Student: The target is a CULT domain-containing protein from bacteria: MEVICKQSPHRVSGEESKILSQKEEIIVCAYCNHYITDPLKQIIVNGSFSHVFANPHGYVFEIGCFSHAGGCRPSSMSSDEFSWFTGFSWQICSCNYCSNHLGWMFSSKLKIFYGLILERLIFP

The starting design is a 67-residue minibinder: SEEERMALLREGFNEYNTEANKYFKEGDKEKLREVLLEFRKFFRKYGGDGEPPIENVDEFIEKLERR

Here is the predicted structure of the unmutated complex.
């Protein structure tokens, strides 16, 4: 009759999922906590992972560079005006879930990468 | 003229961002702050379509100093 207490797999499964999710070390959107990317996708561009740039309106951002960011998508047309990375055009990138602006996708003929606003991400 | 203003803006945009990124990479937060404040003054003079929020630059520097 003591076996009944061990037959609540949903409660144990839920706790194990939370533990496994935390151990997977993912980077999430600061606004909605959904998956954006992970630390293994971090890359060096122009000699650094992180950069400080101002846009032509005077807003200053600290961005980190990523090879892939599956949790966000381009949400603007491509432009090469005022690009921070020579030879790359850019598109605004937004969270797939909450649509908040997270950064930019930079594109050239040979390469794409993501410049994501670090304060709008939660790191493990 | 509008073309002259945009040319100055593009040139300043490139120059200030290059300098800011240099000081950021060197960890020189005082020089970084000075460059960003000069960029704000430059943008106010030549930007035309709107002014950057003053608190944005000051807020950003404050956050960096806490790291």
């Amino acid at each position: 009759m003591e076996v009944i207490c061990k037959q609540s797999p949903h409660r144990v499964s839920g706790e194990e999922s939370k533990i496994l999710s935390q151990k997977e070390e993912i980077i999430v959107c600061a606004y909605c906590n959904h998956y954006i990317t992970d630390p293994l996708k971090q890359i060096i561009v122009n000699g650094s992972f992180s950069h400080v740039f101002a846009n032509p309106h005077g807003y200053v951002f600290e961005i980190g560079c990523f090879s892939h960011a599956g949790g966000c998508r381009p949400s603007s047309m491509s432009s090469d005006e005022f690009s921070w990375f020579t030879g790359f055009s850019w598109q605004i990138c937004s969270c797939n879930y909450c649509s908040n602006h997270l950064g930019w996708m930079f594109s050239s003929k040979l390469k794409i990468f993501y410049g994501l606003i670090l304060e709008r991400l939660i790191f493990p | 003229s509008e073309e002259e203003r945009m040319a100055l803006l593009r040139e300043g945009f490139n120059e200030y961002n290059t300098e800011a990124n240099k000081y950021f990479k060197e960890g020189d937060k005082e020089k970084l702050r000075e460059v960003l404040l000069e960029f704000r003054k430059f943008f106010r003079k030549y930007g035309g379509d709107g002014e950057p929020p003053i608190e944005n630059v000051d807020e950003f520097i404050e956050k960096l100093e806490r790291r």

How does it sit on the target?

Tutor: All the structures and binding effects we discuss are computed, not measured. Binder helix 1 lies along a target strand, with N17 and N21 hydrogen-bonding to the backbone of target A54 and V52, respectively. Binder F13 nestles among target N55, P56, F82 and W84. Helix 2 and the following loop add packing, while helix 3 sets F60 against the target's strands and forms salt bridges to target E119 and E62.

Student: We compare each design with the best so far, the parent sequence. What does F13G/N21M do?

Tutor: It ranks far lower, and its placement is uncertain. Glycine removes the ring lying against target F82 and W84, and methionine cannot reproduce asparagine's hydrogen bonds to target H51 and V52. Either loss could be responsible.

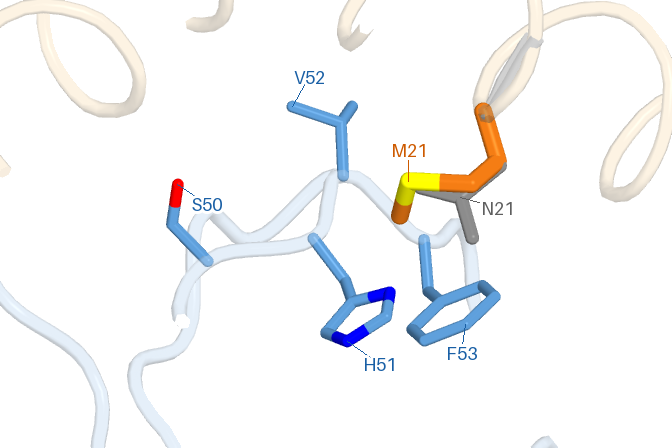
N21M, overlaid on the earlier pose near target S50, H51, V52 and F53, with the old side chain gray, the new one orange and target residues blue. Only one of the repeated predictions is pictured each time, with dashes for its possible hydrogen bonds; some don't hold up in repeat predictions, and the text doesn't count them.

Student: What about F43W/R67M?

Tutor: The calculation disfavors it and yields no reliable binding mode. Tryptophan may be too bulky where binder F43 meets target P56, and methionine cannot keep the salt bridge to target E62, but their effects cannot be separated.

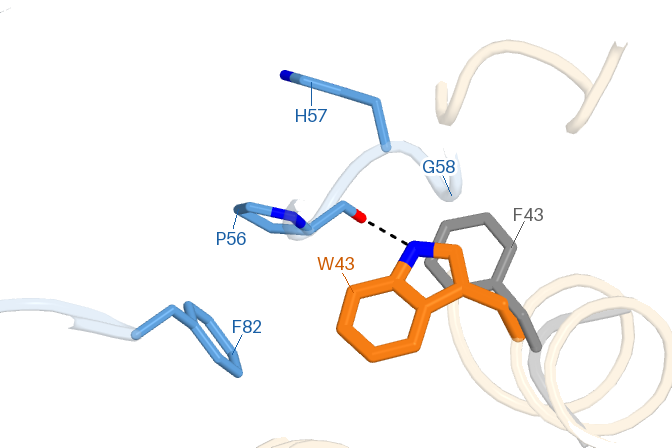
F43W beside target P56, H57, G58 and F82.

Student: And N21V/F39L/R67N?

Tutor: It is predicted to destabilize the complex greatly. Without a trustworthy structure, we can only infer why: valine has no hydrogen-bonding side chain, leucine offers target A54 less surface, and asparagine lacks the charge that pairs with target E62.

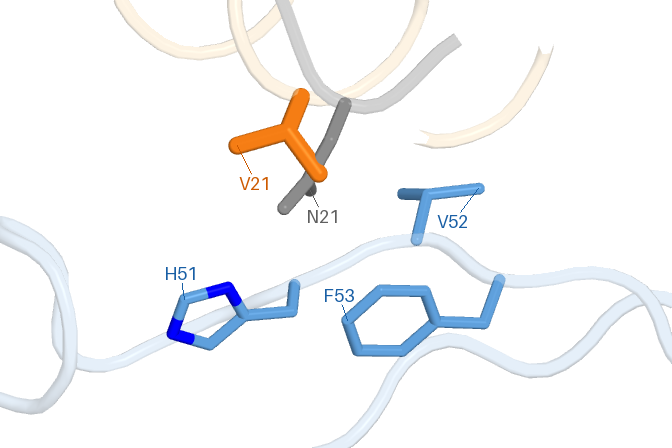
N21V beside target H51, V52 and F53.

Student: How does F24Y fare?

Tutor: It ranks higher and becomes the parent sequence. The ring keeps its contacts with target S50, H51, V52 and E62, and tyrosine adds hydrogen bonds to that serine and glutamate. A hydroxyl seems to suit this polar patch at no cost in packing.

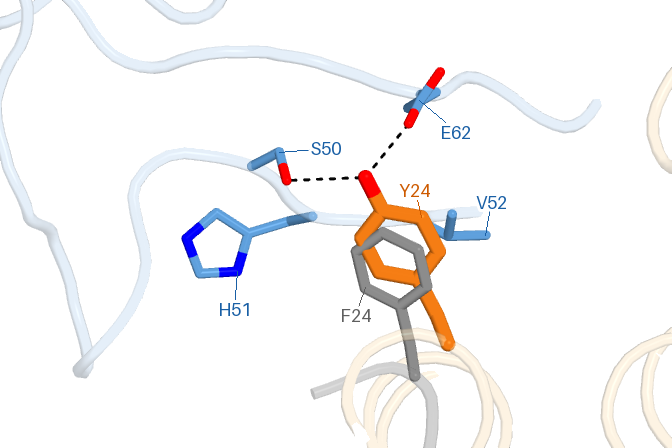
F24Y among target S50, H51, V52 and E62.

Student: What happens with F13H?

Tutor: It ranks about level, so the binder keeps F13. Histidine still touches target N55, P56 and F82, losing W84 but hydrogen-bonding to the backbone of target A54. The gain may offset the loss.

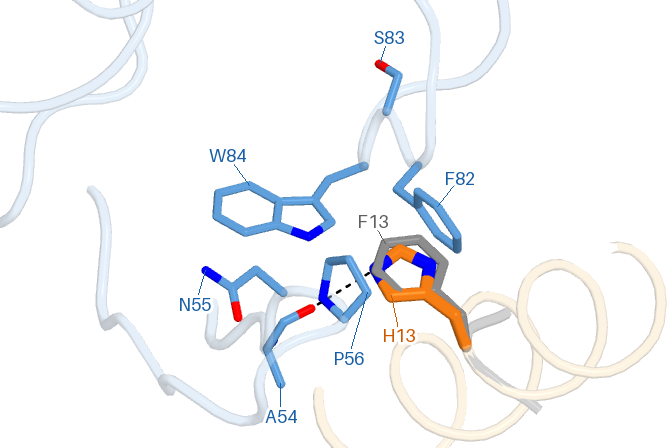
F13H near target A54, N55, P56, F82 and W84.

Student: And L9F/N21V/K25Y?

Tutor: This design is strongly disfavored, with no dependable pose. It enlarges a side chain touching target F82 and replaces those that hydrogen-bond to the backbone of target V52 and N46. Replacing binder N21 keeps coinciding with large setbacks, though always alongside other replacements.

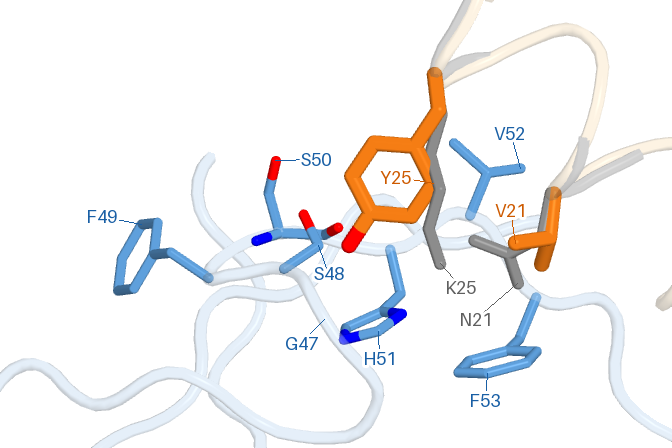
K25Y and N21V, overlaid on the earlier pose along target G47 through F53.

Student: What does N17W do?

Tutor: It is expected to reduce affinity sharply. Tryptophan rests against target F53 and A54 but gives up the hydrogen bond to that alanine's backbone. Binder N21 also loses contact with target F53, suggesting that the large ring disturbs its neighbors.

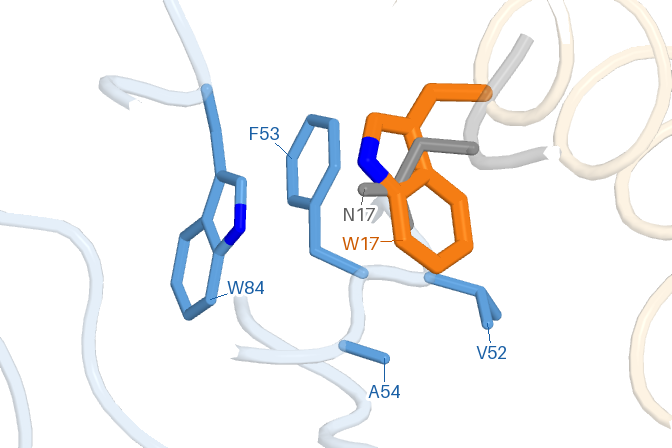
N17W near target V52, F53, A54 and W84.

Student: And N17L?

Tutor: It ranks lower than the parent sequence, though less drastically than tryptophan. Leucine touches target F53, A54 and W84, yet the backbone hydrogen bond again disappears. Binder N21 also loses target F53, and binder K25 loses its bond to target N46. Extra hydrophobic contact apparently cannot make up for this.

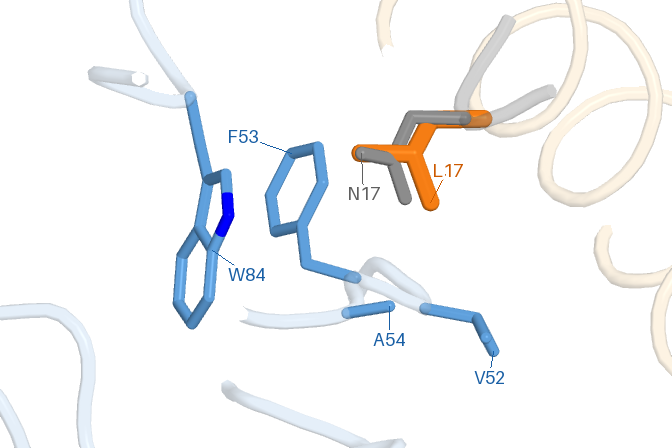
N17L near target V52, F53, A54 and W84.

Student: What about K25Q/N56E?

Tutor: The calculation favors it, and both replacements enter the parent sequence. Binder Q25 trades lysine's bond to the backbone of target N46 for hydrogen bonds to target S48 and the S50 backbone. Binder E56 lies against target Y59, which the parent's asparagine only grazes. Either closer fit could explain the gain.

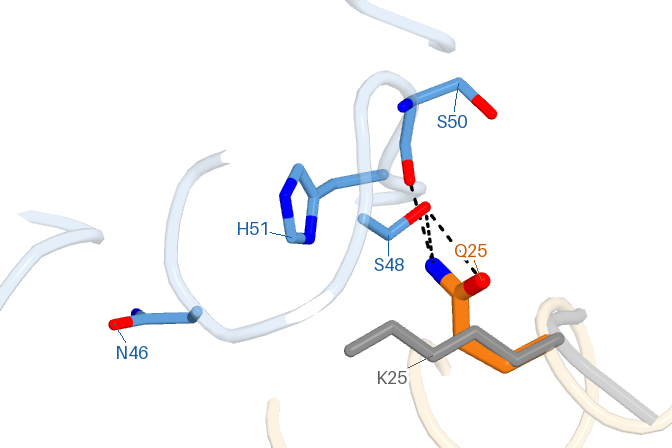
K25Q beside target N46, S48, S50 and H51.

Student: How does R10K compare?

Tutor: Predicted affinity is essentially unchanged, and the binder retains R10. Lysine keeps the contact with target F82 but drops the salt bridge to target E81, which suggests that this bridge contributes little.

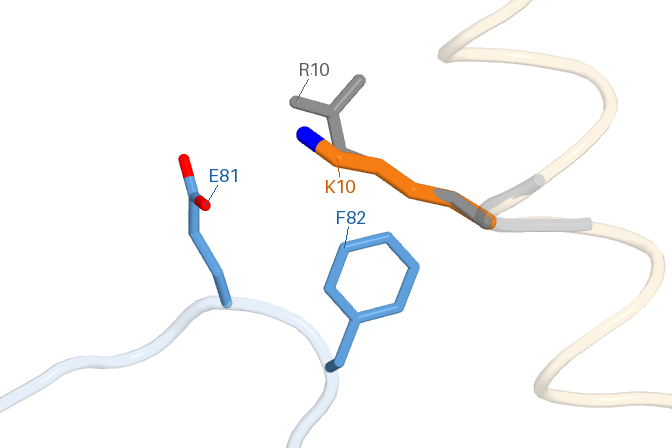
R10K beside target E81 and F82.

Student: And K63R?

Tutor: It ranks about the same, so the parent sequence stands. Arginine preserves the salt bridge to target E119 and adds packing there, while binder L64 gains contact with target E62. Either positive side chain seems adequate.

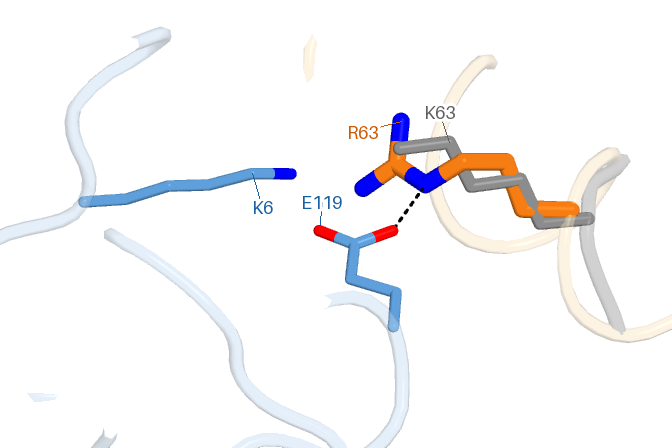
K63R near target K6 and E119.

Student: What does V57L do?

Tutor: It is predicted to stabilize the complex and is carried forward. Binder V57, in helix 3, has no consistent target contact, and leucine only brushes target V60. Binder L64 gains contact with target E62, but that also happens with the neutral K63R. The contacts do not clearly explain this gain.

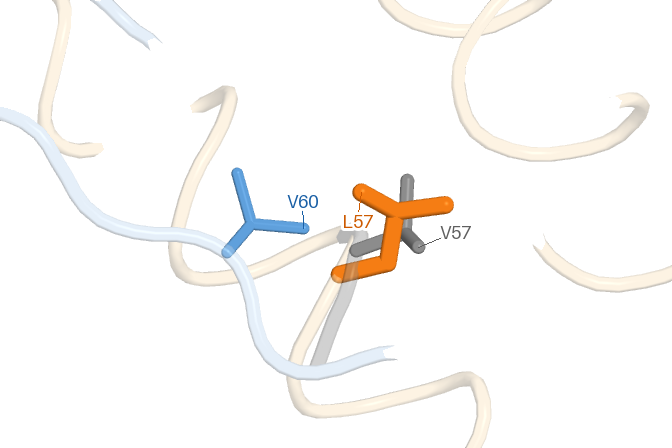
V57L near target V60.

Student: What about D49V/G50E/K63R?

Tutor: It ranks higher, and all three replacements join the parent sequence. In the binder's loop, V49 sits against target H57, which aspartate hardly reaches. Binder E50 skims that histidine just as glycine does, and R63 keeps the salt bridge to target E119. Valine's packing is a plausible cause, but no design isolates it.

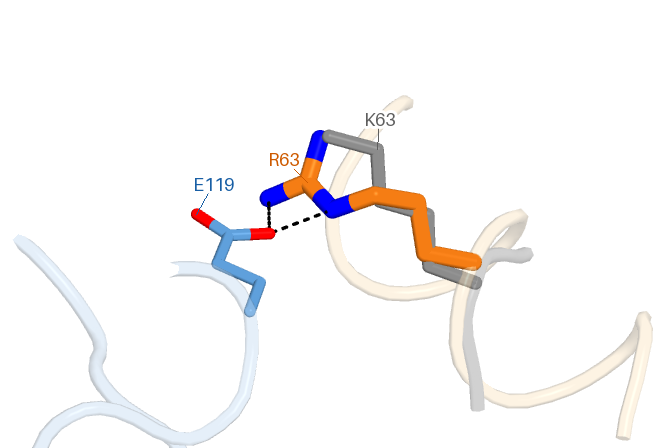
K63R beside target E119.

Student: How does F13V/E50T/E56V fare?

Tutor: It is heavily disfavored. Binder V13 keeps target F82 but loses N55, P56 and W84. Binder T50 makes no lasting contact, while V56 still meets target Y59. Elsewhere, binder F43 exchanges target F82 for H57, and binder N17 gains packing against target A54. An underfilled pocket around position 13 is a likely explanation, although the other replacements may contribute.

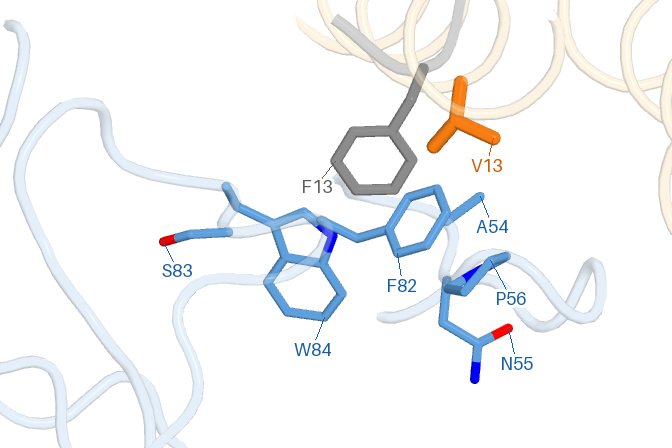
F13V near target N55, P56, F82 and W84.

Student: And F13H on the current parent sequence?

Tutor: Again the calculation shows no real preference, and phenylalanine stays. Histidine touches target P56 and F82, loses N55 and W84, and now hydrogen-bonds to the backbone of target F82. A smaller ring seems tolerable when it finds a polar partner.

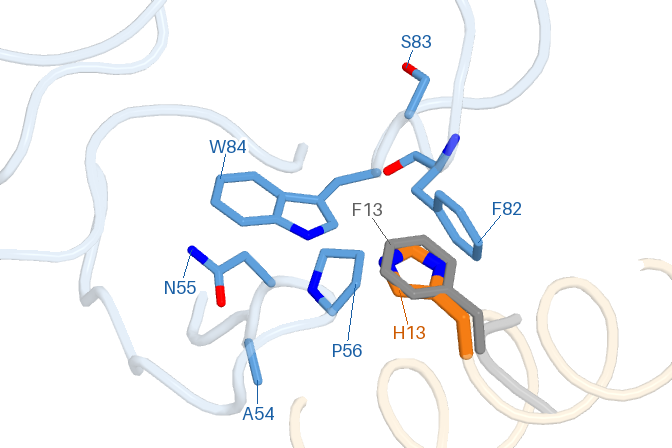
F13H near target N55, P56, F82 and W84.

Student: What happens with Y24Q/E56F?

Tutor: A large reduction in affinity is expected. Binder Q24 keeps a hydrogen bond to target S50 and contact with V52, but loses the bond to target E62 and most of the ring's packing. Binder F56 still lies against target Y59. The lost contacts point toward position 24, without excluding a cost from phenylalanine.

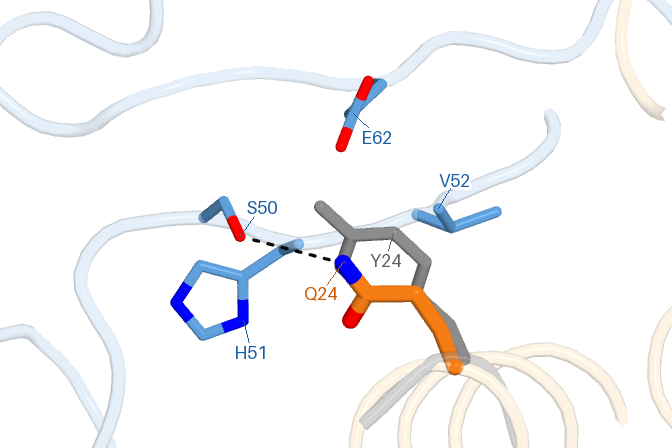
Y24Q among target S50, H51, V52 and E62.

Student: And R10E/N17Q/R63K?

Tutor: It ranks far lower, which the contacts do not explain. Binder E10 still touches target F82, binder Q17 keeps the bond to the backbone of target A54, and binder K63 pairs with target E119. Glutamate might repel target E81, or the longer glutamine might fit with strain, but both are conjectures.

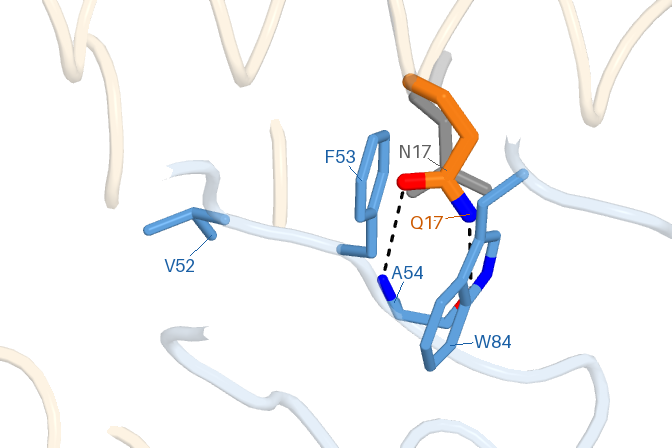
N17Q near target V52, F53, A54 and W84.

Student: Which design ranks highest overall?

Tutor: The one carrying F24Y/K25Q/D49V/G50E/N56E/V57L/K63R. It ranks far above the start, with a confidently predicted interface: SEEERMALLREGFNEYNTEANKYYQEGDKEKLREVLLEFRKFFRKYGGVEEPPIEELDEFIERLERR

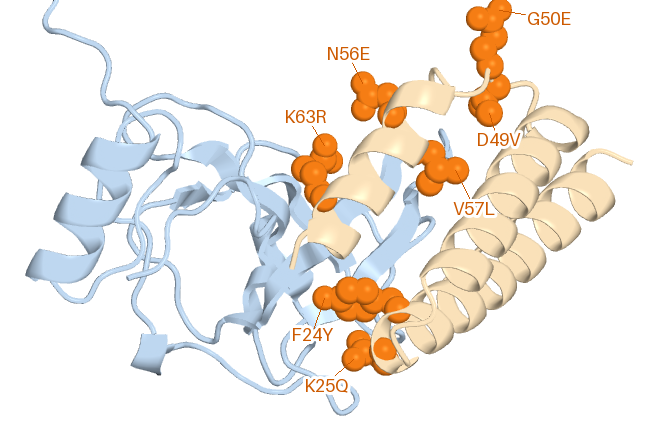
The whole final complex, with the target pale blue, the binder pale orange and side chains that differ from the start as orange spheres.

Student: So what does this target want from a binder?

Tutor: The predictions favor a helix that offers short amides to the target's strand backbone, N17 and N21, flanked by rings. Binder position 13 suits phenylalanine or histidine beside target P56 and F82, and position 24 suits tyrosine, which both packs and hydrogen-bonds at target S50 and E62.

They also favor binder L57 and, as groups, Q25 with E56 and V49 with E50 and R63. Lysine and arginine serve about equally at binder positions 10 and 63. Binder F39, F43, F60 and R67 remain in the interface, though their individual worth is untested.

The replacements to avoid are hydrophobic residues at binder position 17 and, on the less direct evidence of combined changes, nonpolar residues at 21 or loss of the ring at 13 or 24.